Engineer: A tryptophan in a loop sits at the site on our target, a phage tail assembly chaperone-like domain-containing protein from Pseudoalteromonas. The target sequence is: MLIDFEYNGKKYMHFDTEQEWPEFTAEQKEQIIDLALFADIRAKRNRLLAESDYTQMPDSDLSDSEKLAWVAYRKELRMLPQNYTAATDVIWPISPFDAANK

The starting binder, a nanobody, is: QVQLQESGGGLVQAGGSLRLSCAASERISSLDSMGWFRQAPGREREFLAQISDIGGRTYYAESVKDRTTISRDNAKNTVYLEMNNLNADDTGIYFCAATRRVGSTREEGYDYWGQGTQVTVSS

The two are predicted to dock like this:
């Protein structure tokens, strides 16, 4: 994956997380990757929660079982950033909408 | 189980452009990352490009980065590959791949694969 970041006031562009970075130690590289990617992971999680807010409304057209599936999916989303120690290990859960359309 | 379907392959003139599509059976946001690979005759499969849902990130193989664009249309659950200035070395089978993990440039990082589409560049 390609990332952009700032380190000690300097901007670095287009660094590949899967290649060696001679400018940094392995420990610095891991910290930079995790900081940058977890920020983006939290942003996507927040977007997916916002897009599924309608499933939590009392007057939605969802069945009781569909509502429970959405509650479980949304709980999984909320816990996702703290359930992983490395950002590159994150696996996104499948939404009930996509699961049902299989 | 995610289904991926490539389209847009065929015969292309040297110096021309290729425009491939990959339709996914799930929303792209559920998949996180999608990528394009190709396999030329007698060669191993090589990475071309990836697109990730986190941060709108894209990455291109060095050999093709100056003439290649990956893009997505979330409403159609489709990822596109455009490549310009084609030559005979671009002939091969082009594969779409996807994963629900944070994206990778290695084929082992992708869980779902299309059947591939043949692209042939003629002079």

Analyst: That is the target's Trp92, numbering each chain sequentially. Every structure and outcome we discuss is computed, and none is measured. All replacements are in the binder, each made on the best design so far.

Engineer: Where does aspartate 53 to asparagine, in CDR2, stand relative to the starting design?

Analyst: Far behind in predicted binding. Asp53 rests against the target's Lys44 and forms salt bridges with it and Arg47, whereas the mutant has no reliable pose. Asparagine is similar in size but neutral, so the negative charge probably matters beside these basic helix residues.

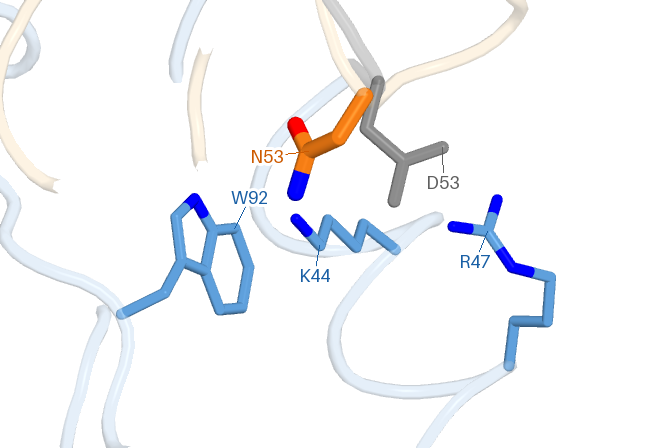
Aspartate 53 to asparagine near Lys44, Arg47 and Trp92, with the old side chain gray, the new one orange and target residues blue. These views use one predicted model apiece and draw its polar contacts as dashes; the discussion ignores those that don't recur across predictions.

Engineer: What do aspartate 53 to proline and arginine 57 to threonine do to affinity?

Analyst: They sharply reduce predicted affinity, and no dependable pose emerges. Besides removing Asp53, they take away CDR2's Arg57, which lies against target Met1, hydrogen-bonds to the Leu2 backbone and pairs with Asp40. Either loss could be responsible.

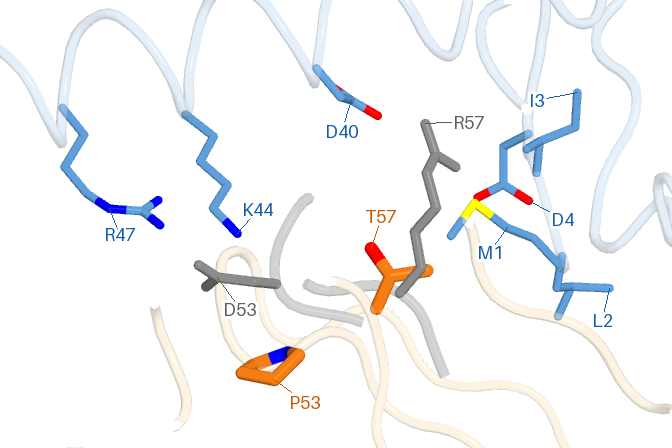
The replacements at 53 and 57, with target Met1, Leu2, Asp40, Lys44 and Arg47.

Engineer: Are glycine 55 to proline, arginine 100 to lysine and valine 102 to proline bad news?

Analyst: Yes, very bad news for predicted binding, and the mutant cannot be placed with confidence. Gly55 only grazes target Asp40, but in CDR3, Arg100 and Val102 make backbone hydrogen bonds with target Trp92 and Val90. Proline has no amide hydrogen and restricts the backbone, so it may disrupt that pairing, though no replacement is isolated.

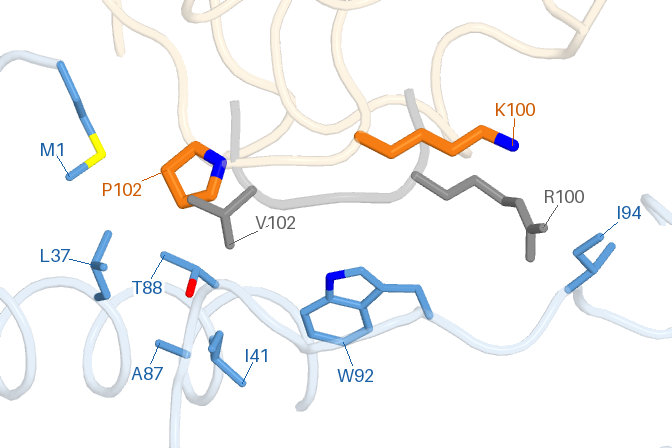
Arginine 100 to lysine and valine 102 to proline, with target Met1, Thr88, Trp92 and Ile94.

Engineer: Does threonine 105 to lysine, in CDR3, bring stronger binding?

Analyst: No, predicted binding about matches the best design so far. A backbone hydrogen bond to target Glu18 gives way to a salt bridge with the same residue, perhaps an even trade. Threonine stays.

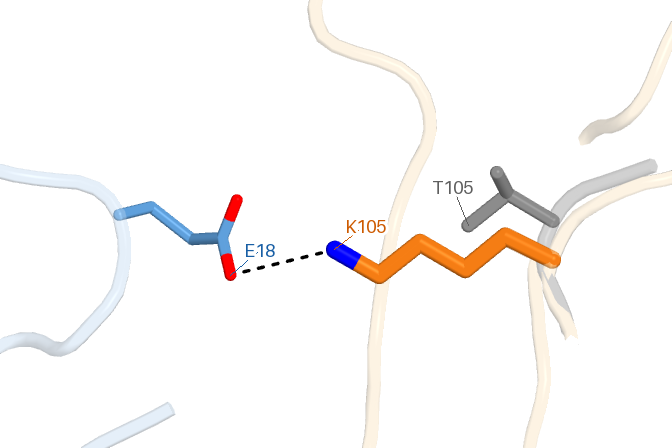
Threonine 105 to lysine beside target Glu18.

Engineer: Would serine 29 to aspartate with aspartate 32 to asparagine be a step backward?

Analyst: Yes, a large one in predicted binding. In CDR1, the Ser29 backbone hydrogen-bonds to target Lys44, while Asp32 lies against target Trp92 and hydrogen-bonds to it. The mutant lacks a trustworthy pose, and this pair alone cannot show which replacement matters.

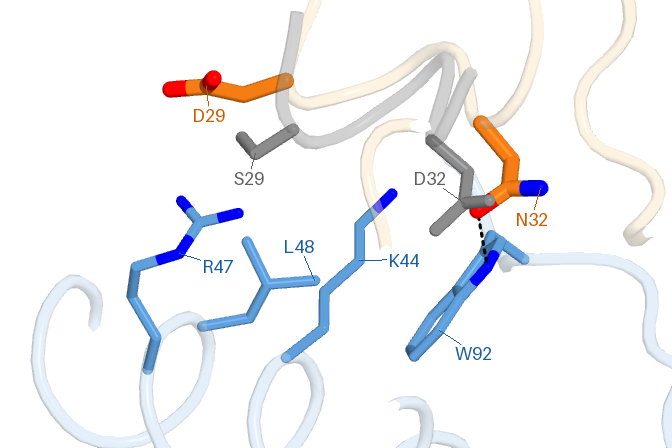
The replacements at 29 and 32, with target Lys44, Arg47, Leu48 and Trp92.

Engineer: Where do serine 30 to threonine and threonine 58 to arginine leave us?

Analyst: About level in predicted binding, so neither is kept. Thr30 retains a hydroxyl and the hydrogen bond to target Asp98. Thr58 hardly reaches target Leu2, and arginine there finds no lasting partner.

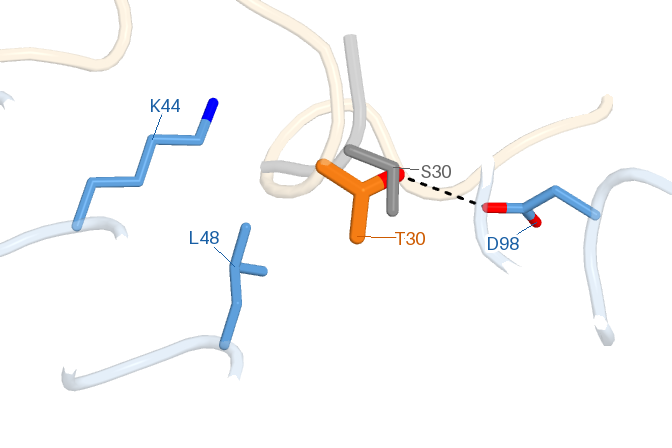
Serine 30 to threonine, with target Lys44, Leu48 and Asp98.

Engineer: What do arginine 27 to asparagine and aspartate 53 to asparagine do to affinity?

Analyst: Predicted affinity falls steeply, with no reliable pose. CDR1's Arg27 lies against target Phe97 and Asp98, but the replacement at 53 is so damaging alone that we learn little about position 27.

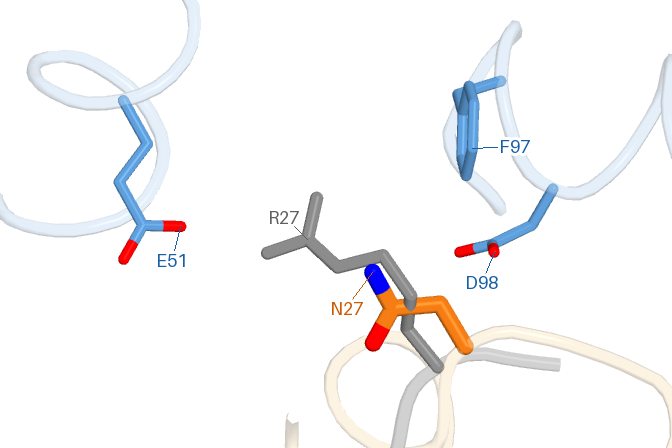
Arginine 27 to asparagine, with target Glu51, Phe97 and Asp98.

Engineer: Is aspartate 32 to asparagine, by itself, bad news?

Analyst: Yes, predicted binding is far worse, again without a credible pose. This replacement could account for the earlier pair's result. Asparagine can still hydrogen-bond, so I infer that the spot by target Trp92, near the positive Lys44, favors a carboxylate.

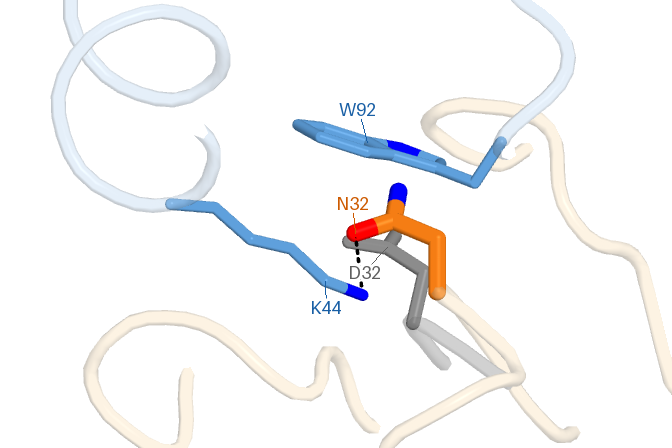
Aspartate 32 to asparagine beside target Lys44 and Trp92.

Engineer: Do arginine 27 to tyrosine and glycine 103 to isoleucine bring stronger binding?

Analyst: Yes, stronger binding is predicted, and both are carried forward. The pose shifts. Tyr27 gives up arginine's contacts with target Phe97 and Asp98 and has no steady partner. Where CDR3's glycine only brushed target Met1 and Glu18, Ile103 sits against Thr88. The binder's Gln1 also gains a backbone hydrogen bond with target Asn101. The added packing may help, but the credit cannot be divided.

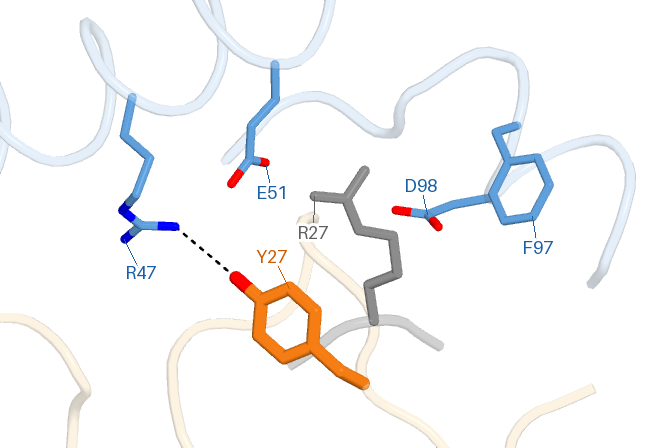
Arginine 27 to tyrosine, with target Arg47, Glu51, Phe97 and Asp98.

Engineer: Would isoleucine 28 to valine with arginine 100 to methionine be a step backward?

Analyst: Yes, predicted binding worsens greatly. Val28 still touches target Asp98. Met100 keeps the backbone pairing with target Trp92 and contact with Ile94, but loses arginine's packing on Ile91 and its side-chain hydrogen bond to the Trp92 backbone. That makes position 100 the likelier cause, though it is not isolated.

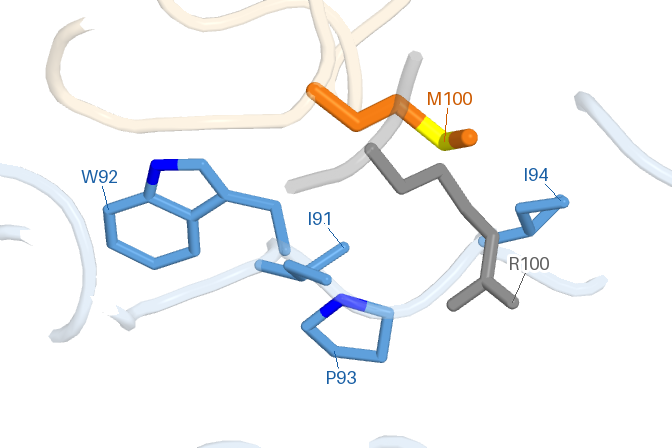
Arginine 100 to methionine, with target Ile91, Trp92, Pro93 and Ile94.

Engineer: Where does a mutant with tyrosine 27 to phenylalanine and arginine 101 to phenylalanine stand?

Analyst: Far behind the best design so far in predicted binding. Phe27 skims target Asp98, while Phe101 keeps arginine's contact with target Ile91 and adds Asp89. These contacts do not explain the drop.

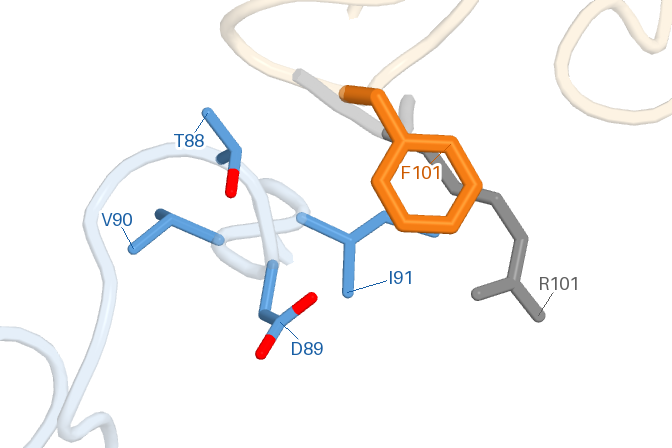
Arginine 101 to phenylalanine, with target Thr88, Asp89, Val90 and Ile91.

Engineer: What do isoleucine 28 to leucine, serine 30 to methionine and isoleucine 103 to leucine do to affinity?

Analyst: They raise predicted affinity, and all three are kept. Ile28 touched only target Asp98, whereas Leu28 also reaches Phe97, Asn101 and Lys102. Met30 gives up serine's side-chain hydrogen bond to target Asp98, keeps the backbone one, and lies across Ile94, Asp98 and Lys102. Leu103 stays against target Thr88. Broader CDR1 packing on the target's C-terminal end plausibly explains the shared gain.

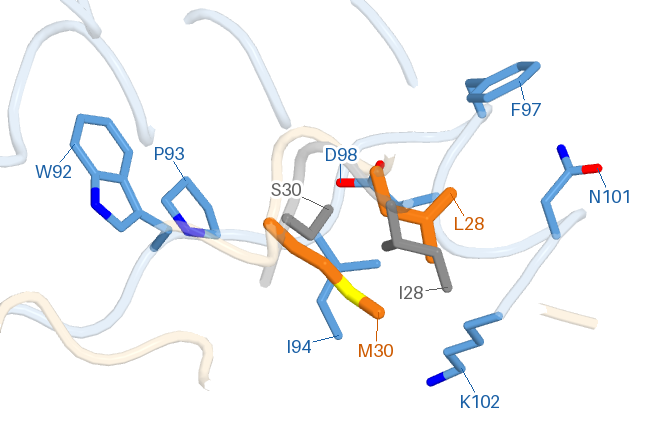
The replacements at 28 and 30, with target Ile94, Phe97, Asp98, Asn101 and Lys102.

Engineer: Is tyrosine 27 to arginine bad news?

Analyst: No, it is predicted to be neither good nor bad. Tyr27 now hydrogen-bonds to target Arg47, and arginine instead puts like charges close together. Contacts gained elsewhere, such as the binder's Leu31 backbone bonding to target Lys44, may compensate. Tyrosine stays.

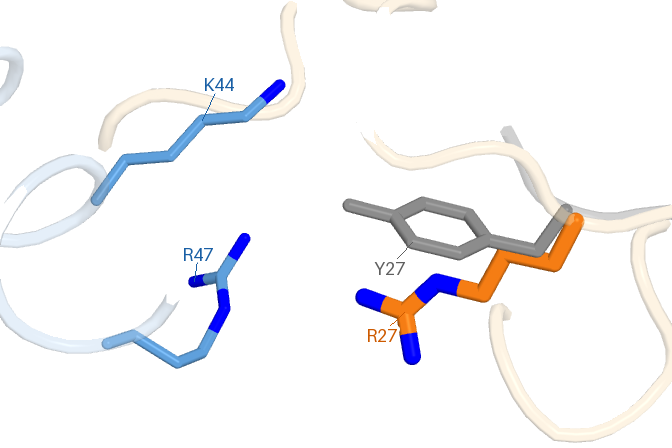
Tyrosine 27 to arginine near target Lys44 and Arg47.

Engineer: Do tyrosine 27 to isoleucine, aspartate 32 to glycine and aspartate 53 to glycine bring stronger binding?

Analyst: No, predicted binding weakens greatly. Ile27 loses the hydrogen bond to target Arg47. Asp32, which by now also forms a salt bridge with target Lys44, becomes a glycine scarcely touching Lys44 or Trp92. Gly53 holds nothing steadily. Losing both carboxylates is the likely cause, consistent with the single asparagine mutants.

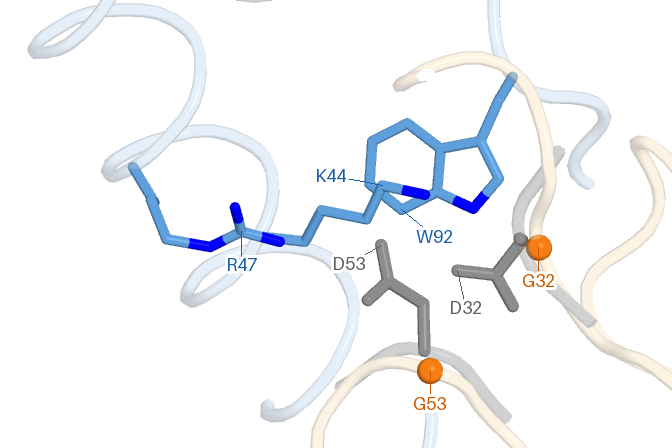
The glycine replacements at 32 and 53, with target Lys44, Arg47 and Trp92.

Engineer: Would tyrosine 27 to phenylalanine, serine 29 to tryptophan and arginine 101 to isoleucine be a step backward?

Analyst: Yes, a long step back in predicted binding, with no dependable pose. Ser29 nestles against target Leu48 and hydrogen-bonds to Lys44, Tyr73 and Asp98, so tryptophan may not fit. But the hydroxyl that bonds to target Arg47 also goes, as does the arginine lying on target Ile91, so the cause remains open.

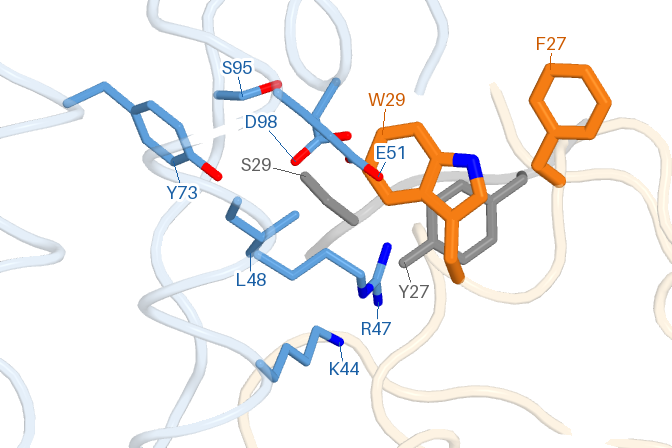
The replacements at 27 and 29, with target Lys44, Arg47, Leu48, Tyr73 and Asp98.

Engineer: Where does tyrosine 59 to arginine, in CDR2, stand?

Analyst: Ahead in predicted binding, so it joins the best design so far. Tyrosine lies against target Met1 and Glu18, while arginine only grazes them, so its own contacts do not explain the gain. Elsewhere, the binder's Leu31, Arg57 and Val102 gain contacts with target Lys44, Leu37 and Trp92, respectively. Those also appear in the level arginine 27 mutant, so they are an incomplete explanation.

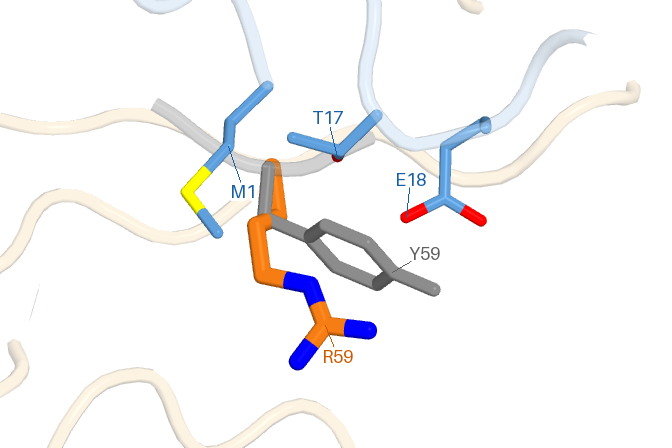
Tyrosine 59 to arginine, with target Met1, Thr17 and Glu18.

Engineer: What does methionine 30 to asparagine do to affinity?

Analyst: It reduces predicted affinity. Methionine's packing on target Ile94, Asp98 and Lys102 gives way to faint contact with Trp92 and Asp98. The binder's Leu28 also loses its hold on target Phe97, Asn101 and Lys102, suggesting that the long nonpolar side chain helps seat its neighbor.

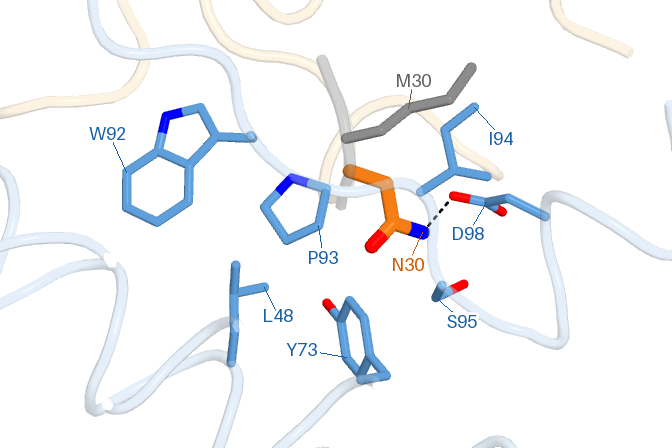
Methionine 30 to asparagine, with target Trp92, Pro93, Ile94 and Asp98.

Engineer: Are tyrosine 27 to arginine and methionine 30 to serine bad news?

Analyst: Yes, predicted binding worsens. Arg27 trades the hydrogen bond to target Arg47 for a salt bridge with Glu51, but Ser30 hardly reaches target Asp98, and Leu28 sheds the same contacts as before. Since arginine 27 alone is level in an earlier design, losing methionine is the likelier cause.

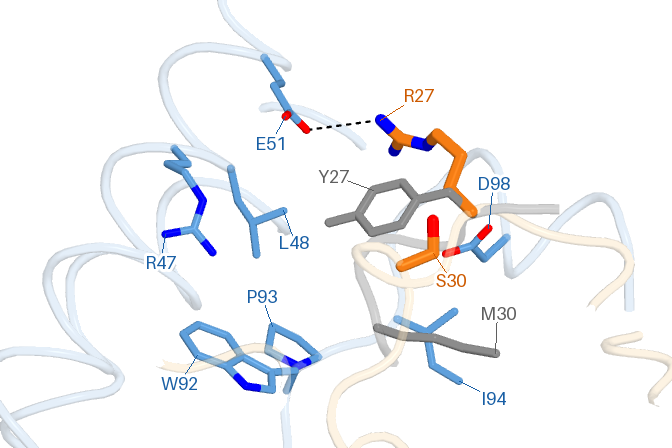
The replacements at 27 and 30, with target Arg47, Glu51, Ile94 and Asp98.

Engineer: Which design is best overall?

Analyst: The one carrying Tyr27, Leu28, Met30, Arg59 and Leu103. It has a confidently modelled interface and is predicted to bind far better than the start. Its sequence is: QVQLQESGGGLVQAGGSLRLSCAASEYLSMLDSMGWFRQAPGREREFLAQISDIGGRTRYAESVKDRTTISRDNAKNTVYLEMNNLNADDTGIYFCAATRRVLSTREEGYDYWGQGTQVTVSS

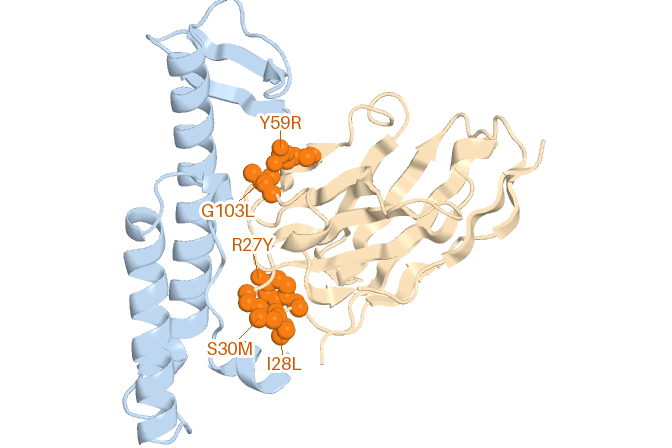
The final complex, with the target pale blue, the binder pale orange and side chains that differ from the start as orange spheres.

Engineer: What does this target want from a binder?

Analyst: The predictions favor, most clearly, aspartates at binder positions 32 and 53, facing the target's Lys44, Arg47 and Trp92. They also favor long nonpolar side chains in CDR1, with Met30 and Leu28 covering the target from Ile94 to Lys102. Methionine has the more direct support. Arg59 is favored for unclear reasons, while positions 27 and 105 tolerate some change.

With less certainty, they favor keeping a small Ser29, Arg57 opposite target Asp40, and Ile54 against target Ile41 and Trp92. In CDR3, Arg100 through Val102 run along the target's Val90 to Trp92, held by backbone hydrogen bonds, and Leu103 ends up against target Met1 and Leu37.

Avoid neutralizing either aspartate or swapping Met30 for a short polar residue. Be wary of proline in the contact loops, bulk at 29, and replacing Arg100 or Arg101, although that caution rests on mutants with several replacements.